Side-chain swaps in a minibinder against a Maribacter immunity protein

The target, a contact-dependent growth inhibition system immunity protein from Maribacter, is shown in a sequence that may be one domain: MKKSIGTYQLGEIIIIHPKKGTESVAVLAEPIYQLNIKESPSKIGSIIRRCIEAYIDGDERYDKEKWKKVNDPLVKLTGLKNSNEFFKNVLNPQVVLINGVIHFCPRENHGIKKGFKKTDYPNIELDYSNATDEDLGNALLKALELSSIK

The starting binder has 81 residues: MLTKEFNEEELTDDEADELLFKVANIIGDYRKEYNDDSAQLYGDPDFSDEELQEIYKEIKKQGASTLKEQAKAILKVLESQ

In silico complex, binder last:
């Protein structure tokens, strides 16, 4: 059982959103939450948990046009020119729940052409059923701290 | 199925979009034919050009010509990220 969410930091803003399954990949789902980086770990963690719990399985096949638009809500939310401007400027740790363990994976942003790459830091892993909201929030904040824009 | 040849060194934006679409379809077809929900990609659908190129190179390296072979090559690359 795999559930994923989107997590980003753009400047002093943290963005967290659920995902929904398609036939091939999990894609952005609404609502998109925007928090200040100074928000309490417990509040951040409650939003992480809400987004994990909002994951919806699905098997829709997207056509090429729908694929191009999946991240448009992030662009609209931030007011940036396009998705490339968003993705080149964010920290974007990967967050996924796999078989009761939630993984927070720090990543290096190498720009649009090279994409996001794993760091040498180990993933932060928590037993999801025992993790508090504070634990989840602290894990994301640590993963963001270990992430970078190159 | 991935049968078109792509530039291994640099993808145009259109080539990257086409390759992404084909990769998504290969995974979707594989999950449907083999009833394998575990193969769903849980990452962002915005695969980088480098990831797409690595997928293409892995498919060629393995001589992957069947749906199953191509899906396994894709998953191998993505799981190594």
């Amino acid at each position: 059982m795999k559930k994923s969410i989107g997590t980003y930091q753009l400047g002093e803003i943290i963005i967290i959103h659920p995902k929904k399954g398609t036939e091939s990949v999990a894609v952005l789902a609404e609502p998109i939450y925007q928090l200040n980086i100074k928000e309490s770990p417990s509040k951040i963690g409650s939003i992480i948990r809400r987004c994990i719990e909002a994951y919806i399985d699905g098997d829709e096949r997207y056509d090429k046009e729908k694929w191009k638009k999946v991240n448009d809500p992030l662009v609209k939310l931030t007011g940036l020119k396009n998705s490339n401007e968003f993705f080149k400027n964010v920290l974007n740790p990967q967050v996924v729940l796999i078989n009761g363990v939630i993984h927070f994976c720090p990543r290096e942003n190498h720009g649009i052409k090279k994409g996001f790459k794993k760091t040498d830091y180990p993933n932060i892993e928590l037993d999801y059923s025992n993790a508090t909201d504070e634990d989840l929030g602290n894990a994301l904040l640590k993963a963001l701290e270990l992430s970078s824009i190159k | 199925m991935l049968t078109k040849e792509f530039n291994e060194e640099e993808l145009t934006d259109d080539e990257a979009d086409e390759l992404l679409f084909k990769v998504a379809n290969i995974i979707g077809d594989y999950r449907k034919e083999y009833n394998d929900d575990s193969a769903q990609l849980y990452g962002d659908p915005d695969f980088s050009d480098e990831e797409l190129q690595e997928i293409y190179k892995e498919i060629k390296k393995q001589g992957a010509s069947t749906l199953k072979e191509q899906a396994k090559a894709i998953l191998k690359v993505l799981e190594s990220q």

The site includes the target's loop and strand from Thr22 to Ala26, a helix bearing Trp67, a strand bearing Gln94 and Val96, and a lysine-rich stretch from Lys113 to Lys118. Every structure and effect described here is computed, and none is measured. Each step makes one or more swaps in the running best, initially the starting binder.

The first step is Q40I/S48E. In the binder's second helix, Gln40 hydrogen-bonds to the target's Tyr55 and Thr22 backbone and rests against Val25, while the loop residue Ser48 hydrogen-bonds to the target's Lys114 backbone. What follows for predicted binding is impairment, with no reliable placement of the binder. Isoleucine cannot make glutamine's side-chain hydrogen bonds, but either swap could be responsible.

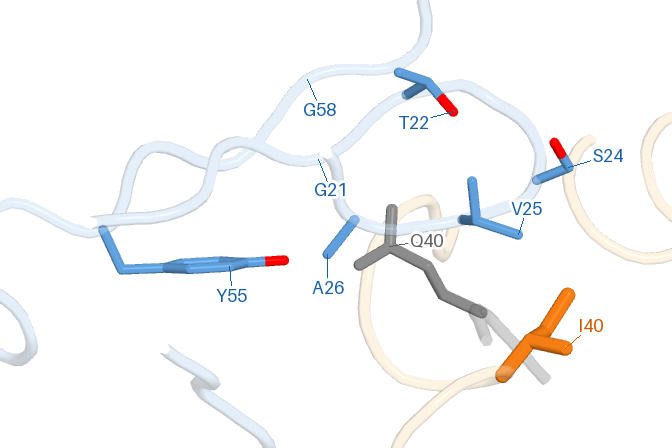
Q40I, overlaid on the earlier pose near target Thr22, Val25 and Tyr55, with the old side chain gray, the new one orange and target residues blue. Only one of the repeated predictions is pictured each time, with dashes for its possible hydrogen bonds; the text counts only contacts that most of the models share.

Next comes L11V/L41I/D46Y. Binder Leu11 grazes the target's Lys113, Leu41 pairs its backbone with Ser24 and Ala26, and Asp46 contacts Asn71 and Phe87. The variant is predicted to perform on par with the running best and is not kept. Ile41 preserves the pairing, Tyr46 finds no steady partner, and binder Glu18 gains a salt bridge to target Lys64, so gains and losses may cancel.

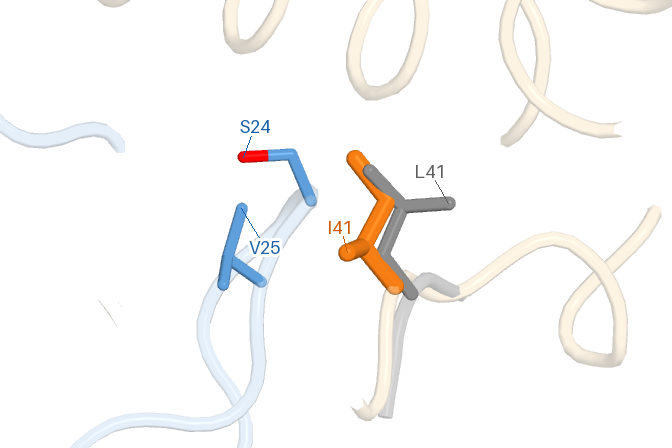
L41I beside target Ser24 and Val25.

In D13N/G28D/E50S, binder Asp13 starts with a salt bridge to the target's Lys113, Gly28 lies lightly against Glu23, Ser24 and Arg61, and Glu50 forms a salt bridge with Lys117. The modelled interaction suffers, and the binding position becomes uncertain. Removing acids that face lysines could explain this, as could adding one near target Glu23.

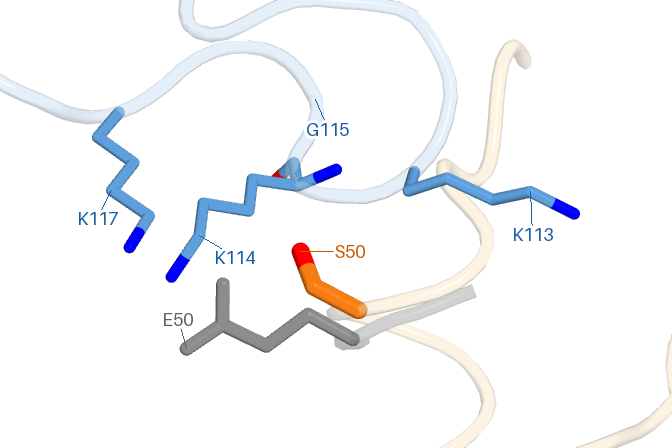
E50S, overlaid on the earlier pose near target Lys113, Lys114 and Lys117.

Q40A changes only the binder glutamine that bonds to the target's Thr22 and Tyr55. When it is introduced, predicted binding declines, and no dependable complex emerges. A methyl group can make neither hydrogen bond, which suggests that this side chain helps anchor the binder.

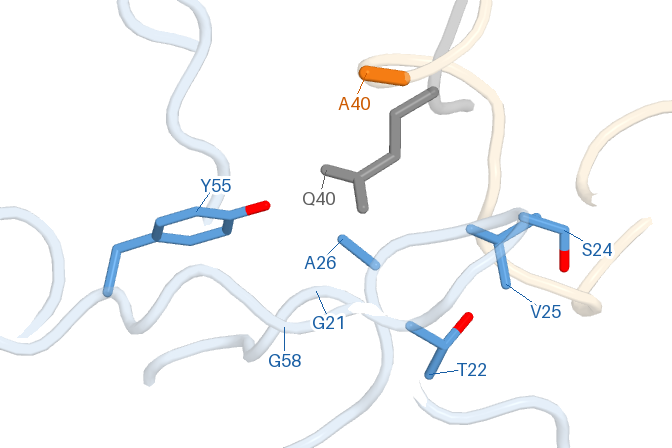
Q40A, overlaid on the earlier pose near target Thr22, Val25 and Tyr55.

Q40S puts a small polar residue at that position, facing the same target Thr22 and Tyr55. The swap disfavors binding in the model, again leaving the placement unresolved. Serine can hydrogen-bond but is probably too short. Taken together, the variants at position 40 suggest a need for both reach and polarity.

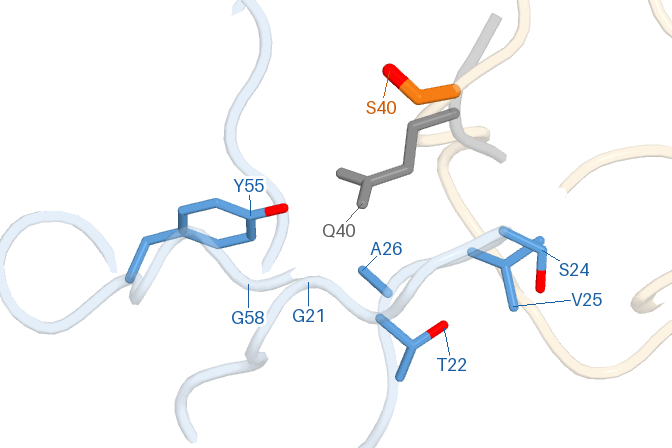
Q40S near target Thr22, Val25 and Tyr55.

The binder is then changed by R31H/P45L. Arg31, in its first helix, hydrogen-bonds to the target backbone at Thr22 and Glu23, and the loop residue Pro45 sits against target Val27 and Trp67. Predicted binding is impaired, with no trustworthy arrangement of the chains. Histidine lacks arginine's reach and leucine frees a constrained loop, and either could matter.

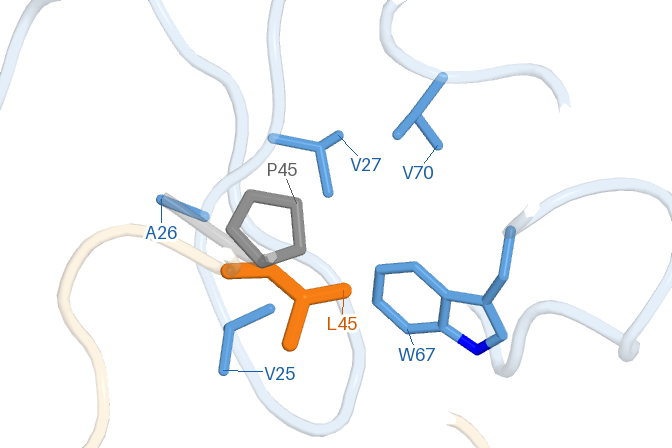
P45L near target Val27, Trp67 and Val70.

D17E/R31H pairs the same replacement of binder Arg31 with a change at Asp17, which only brushes target Lys68. The variant is expected to perform worse than the running best and cannot be placed reliably. Since both variants carrying His31 lose ground, suspicion falls on the loss of arginine's hydrogen bonds, although R31H is never tested alone.

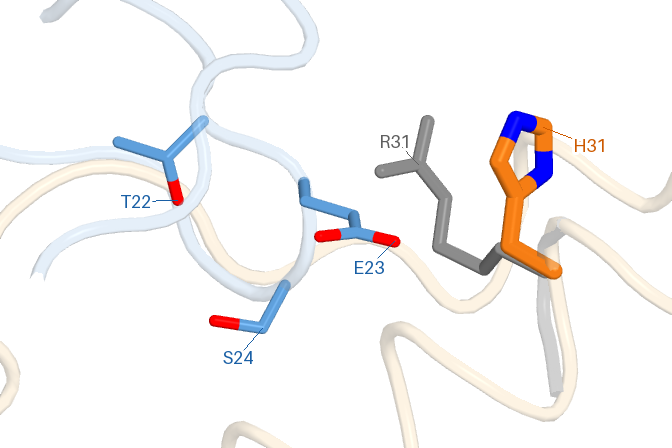
R31H, overlaid on the earlier pose near target Thr22, Glu23 and Ser24.

L41P alters the binder residue that lies against target Val25 and pairs its backbone with Ser24 and Ala26. The computed interaction suffers, and the docking is left in doubt. Proline has no backbone NH to donate and restricts the chain's shape, so it probably breaks a pairing that isoleucine preserves.

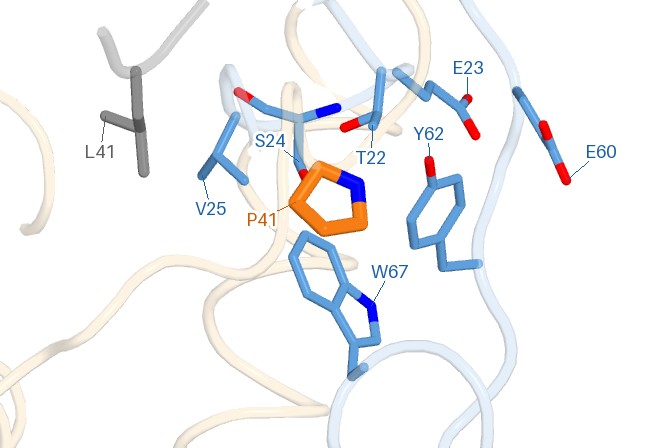
L41P, overlaid on the earlier pose near target Ser24, Val25 and Trp67.

In A24L/Q81N, Ala24 of the binder's first helix touches target Trp67, and the terminal Gln81 hydrogen-bonds through its backbone to Lys118. With these swaps, predicted binding improves, and the variant becomes the running best. Leu24 reaches target Ser24 and Val25 as well as Trp67, whereas Asn81 makes only glancing contact. Fuller hydrophobic packing by leucine is the likelier cause, though it is not isolated.

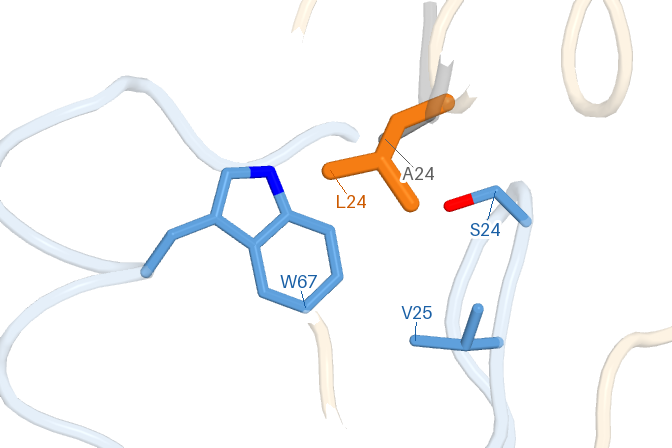
A24L beside target Ser24, Val25 and Trp67.

F21D/L24K replaces that leucine together with binder Phe21, which lies against the target's Asp63, Lys64 and Trp67. The pair disfavors modelled binding, and no credible complex is found. Both swaps put charges where nonpolar groups cover the tryptophan, and burying those charges is probably costly.

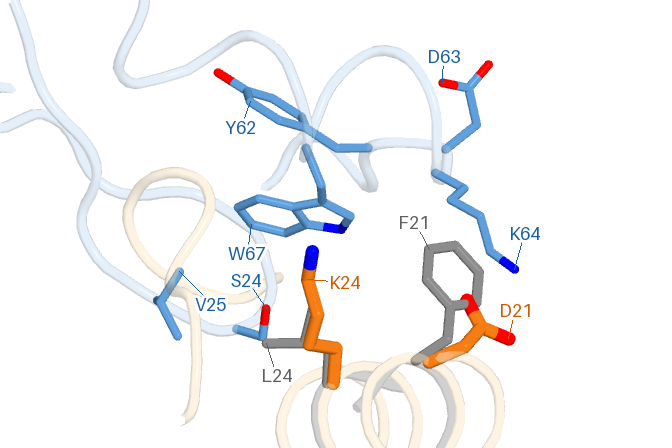
F21D/L24K, overlaid on the earlier pose near target Val25, Asp63, Lys64 and Trp67.

The next step is D13E/I27R/S48T. In the starting complex, binder Asp13 pairs with target Lys113, Ile27 rests on Ser24, and Ser48 bonds to Lys114. What follows is a large impairment of predicted binding, without a settled placement. A long, charged arginine replacing a compact hydrophobic residue is the most drastic change, but the conservative swaps may contribute.

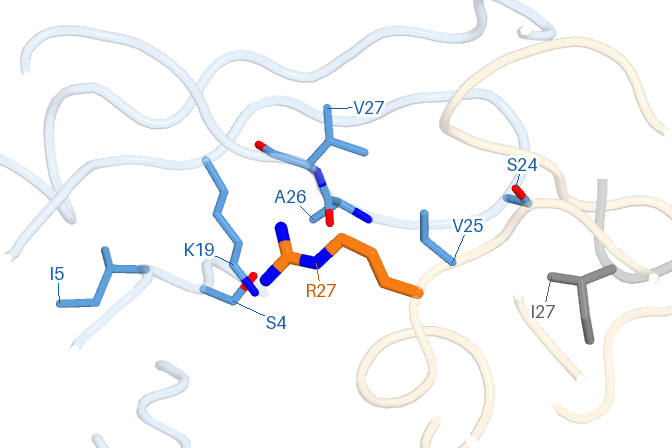
I27R, overlaid on the earlier pose near target Ser24, Val25 and Ala26.

G43S adds a side chain to a binder loop residue that skims target Val25 and Ala26. In the prediction, the variant performs on par with the running best, and it is set aside. Ser43 adds only a faint contact with target Gln94, while binder Lys32 loses its salt bridge to Glu23. There seems to be room for serine but little for it to grip.

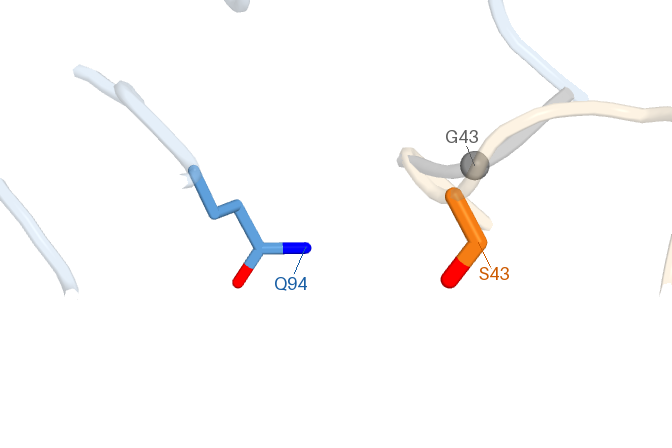
G43S beside target Gln94.

I27T/K32V/E54Y changes binder Ile27, which rests on target Ser24, Lys32, which pairs with Glu23, and Glu54, which has no steady partner. The predicted interaction suffers greatly, and the binder's position is undetermined. The Lys32 salt bridge disappears without evident cost in the previous step, so Ile27, also replaced in the other large decline, is the stronger suspect. This remains an inference from combined swaps.

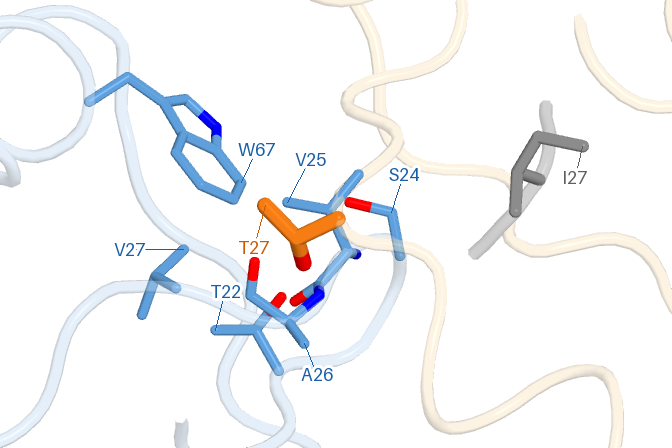
I27T, overlaid on the earlier pose near target Ser24, Val25 and Trp67.

D49Y, in the binder's third helix, replaces an aspartate that meets target Lys113 through a salt bridge, packing and a backbone hydrogen bond. Predicted binding holds steady, and the running best is unchanged. Tyr49 keeps the backbone bond and the packing, which suggests that the charge is dispensable here.

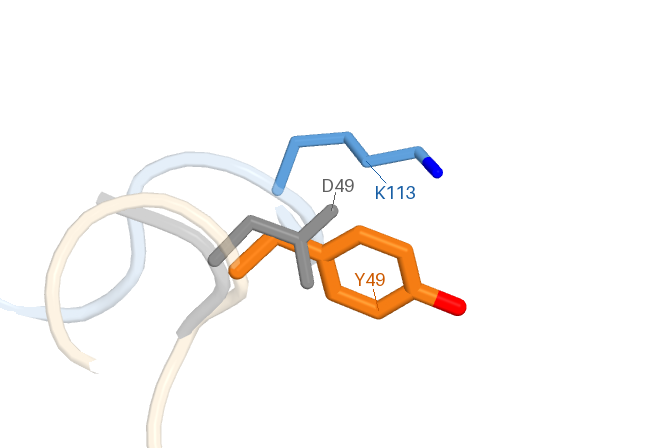
D49Y beside target Lys113.

F21Y/P45E/E50D follows. Binder Phe21 covers the target's Asp63, Lys64 and Trp67, Pro45 now touches Val70, and Glu50 contacts Lys113, Lys114 and Lys117. The combination favors computed binding and is carried forward. Tyr21 keeps the ring's contacts, Glu45 forms a salt bridge with target Lys19 and lies against Phe87, and Asp50 gives up the Lys117 salt bridge while retaining its backbone bond to Lys113. Binder Asn25 also gains contact with target Arg61, and Asp46 with Gln94. The new charge pair is a plausible cause, but no swap can be credited separately.

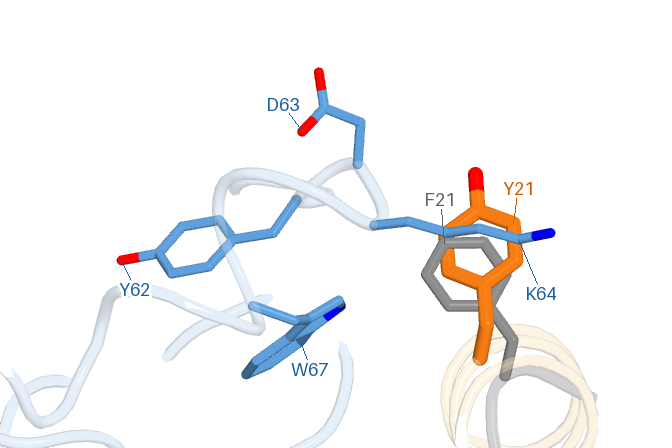
F21Y beside target Asp63, Lys64 and Trp67.

The binder is next changed by D44V, at a loop aspartate that hydrogen-bonds to target Asn71. What follows is a large enhancement of predicted binding, giving a new running best. Val44 nestles against the target's Trp67 and Val70, and binder Arg31 now reaches Asp57 and the Gly58 backbone. This single swap suggests that a nonpolar group suits the hydrophobic patch much better than a carboxylate, even at the price of a hydrogen bond.

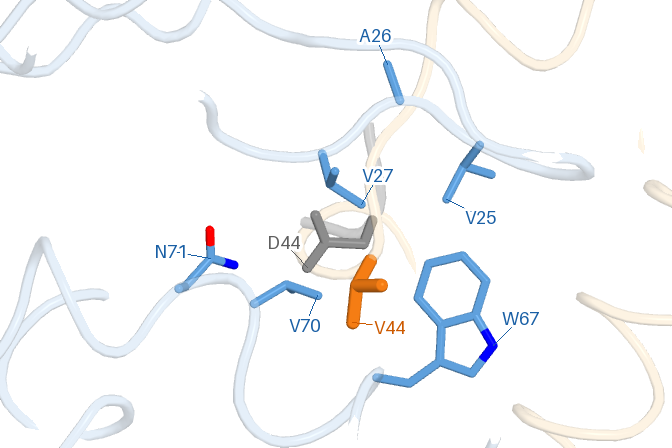
D44V near target Trp67, Val70 and Asn71.

L41I/E79K revisits binder Leu41, which has by now shifted to lie against the target's Lys2, Val96 and Ile98, and changes Glu79, whose backbone bonds to Lys118. The modelled interaction is essentially unaffected, and the variant is not adopted. Ile41 loses touch with Ile98 but keeps a backbone bond to target Gln94, and Lys79 keeps the bond to Lys118. Such main-chain contacts probably tolerate these side-chain changes.

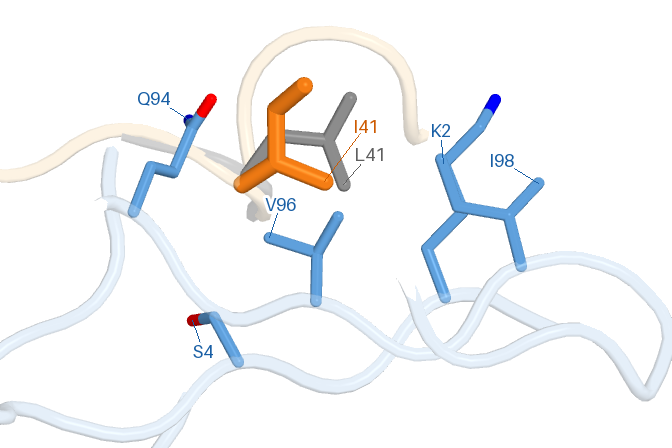
L41I near target Lys2, Gln94, Val96 and Ile98.

In L24V/F47L, binder Leu24 spans the target's Val25 and Trp67, and the loop residue Phe47 also leans on Val25. When the pair is introduced, predicted binding declines. Val24 still touches Trp67 but no longer Val25, and Leu47 has no steady contact. Both smaller side chains withdraw from the same target valine, which probably explains the loss, though their shares are unknown.

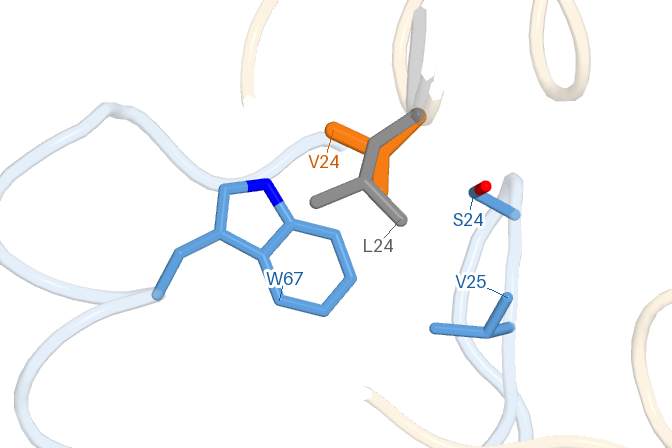
L24V beside target Ser24, Val25 and Trp67.

The best design overall carries F21Y/A24L/D44V/P45E/E50D/Q81N. It has a confidently modelled interface and is predicted to bind far better than the start.

Its sequence is: MLTKEFNEEELTDDEADELLYKVLNIIGDYRKEYNDDSAQLYGVEDFSDDELQEIYKEIKKQGASTLKEQAKAILKVLESN

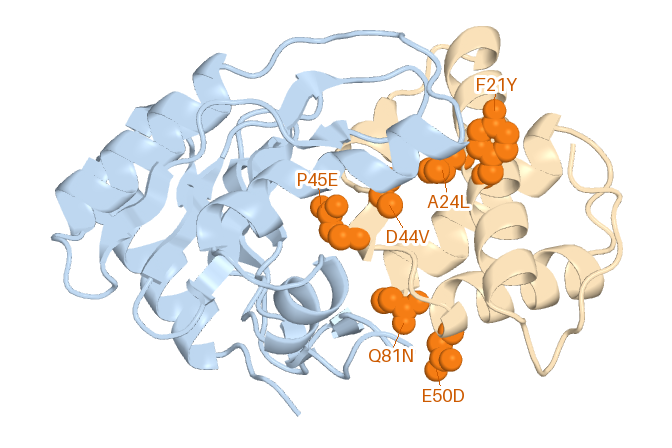
The whole final complex, with the target pale blue, the binder pale orange and side chains that differ from the start as orange spheres.

For this target, the predictions favor nonpolar cover over Val25, Trp67 and Val70. The clearest evidence is for valine at binder position 44, supported in combined swaps by an aromatic ring at 21, leucine at 24 and phenylalanine at 47. Isoleucine at 27, against target Ser24, also appears worth keeping. Around this core they favor long polar binder side chains: Gln40 toward target Tyr55 and, less certainly, Arg31 toward Thr22 and Asp57, and Glu45 toward Lys19. Binder position 41 suits leucine or isoleucine, with a backbone free to hydrogen-bond. Positions 49 and 50 hold target Lys113 through their backbones, and their salt bridges seem optional. The predictions argue against proline at 41, short side chains at 40, charged or polar replacements at 27, charges facing target Trp67, and smaller residues around target Val25.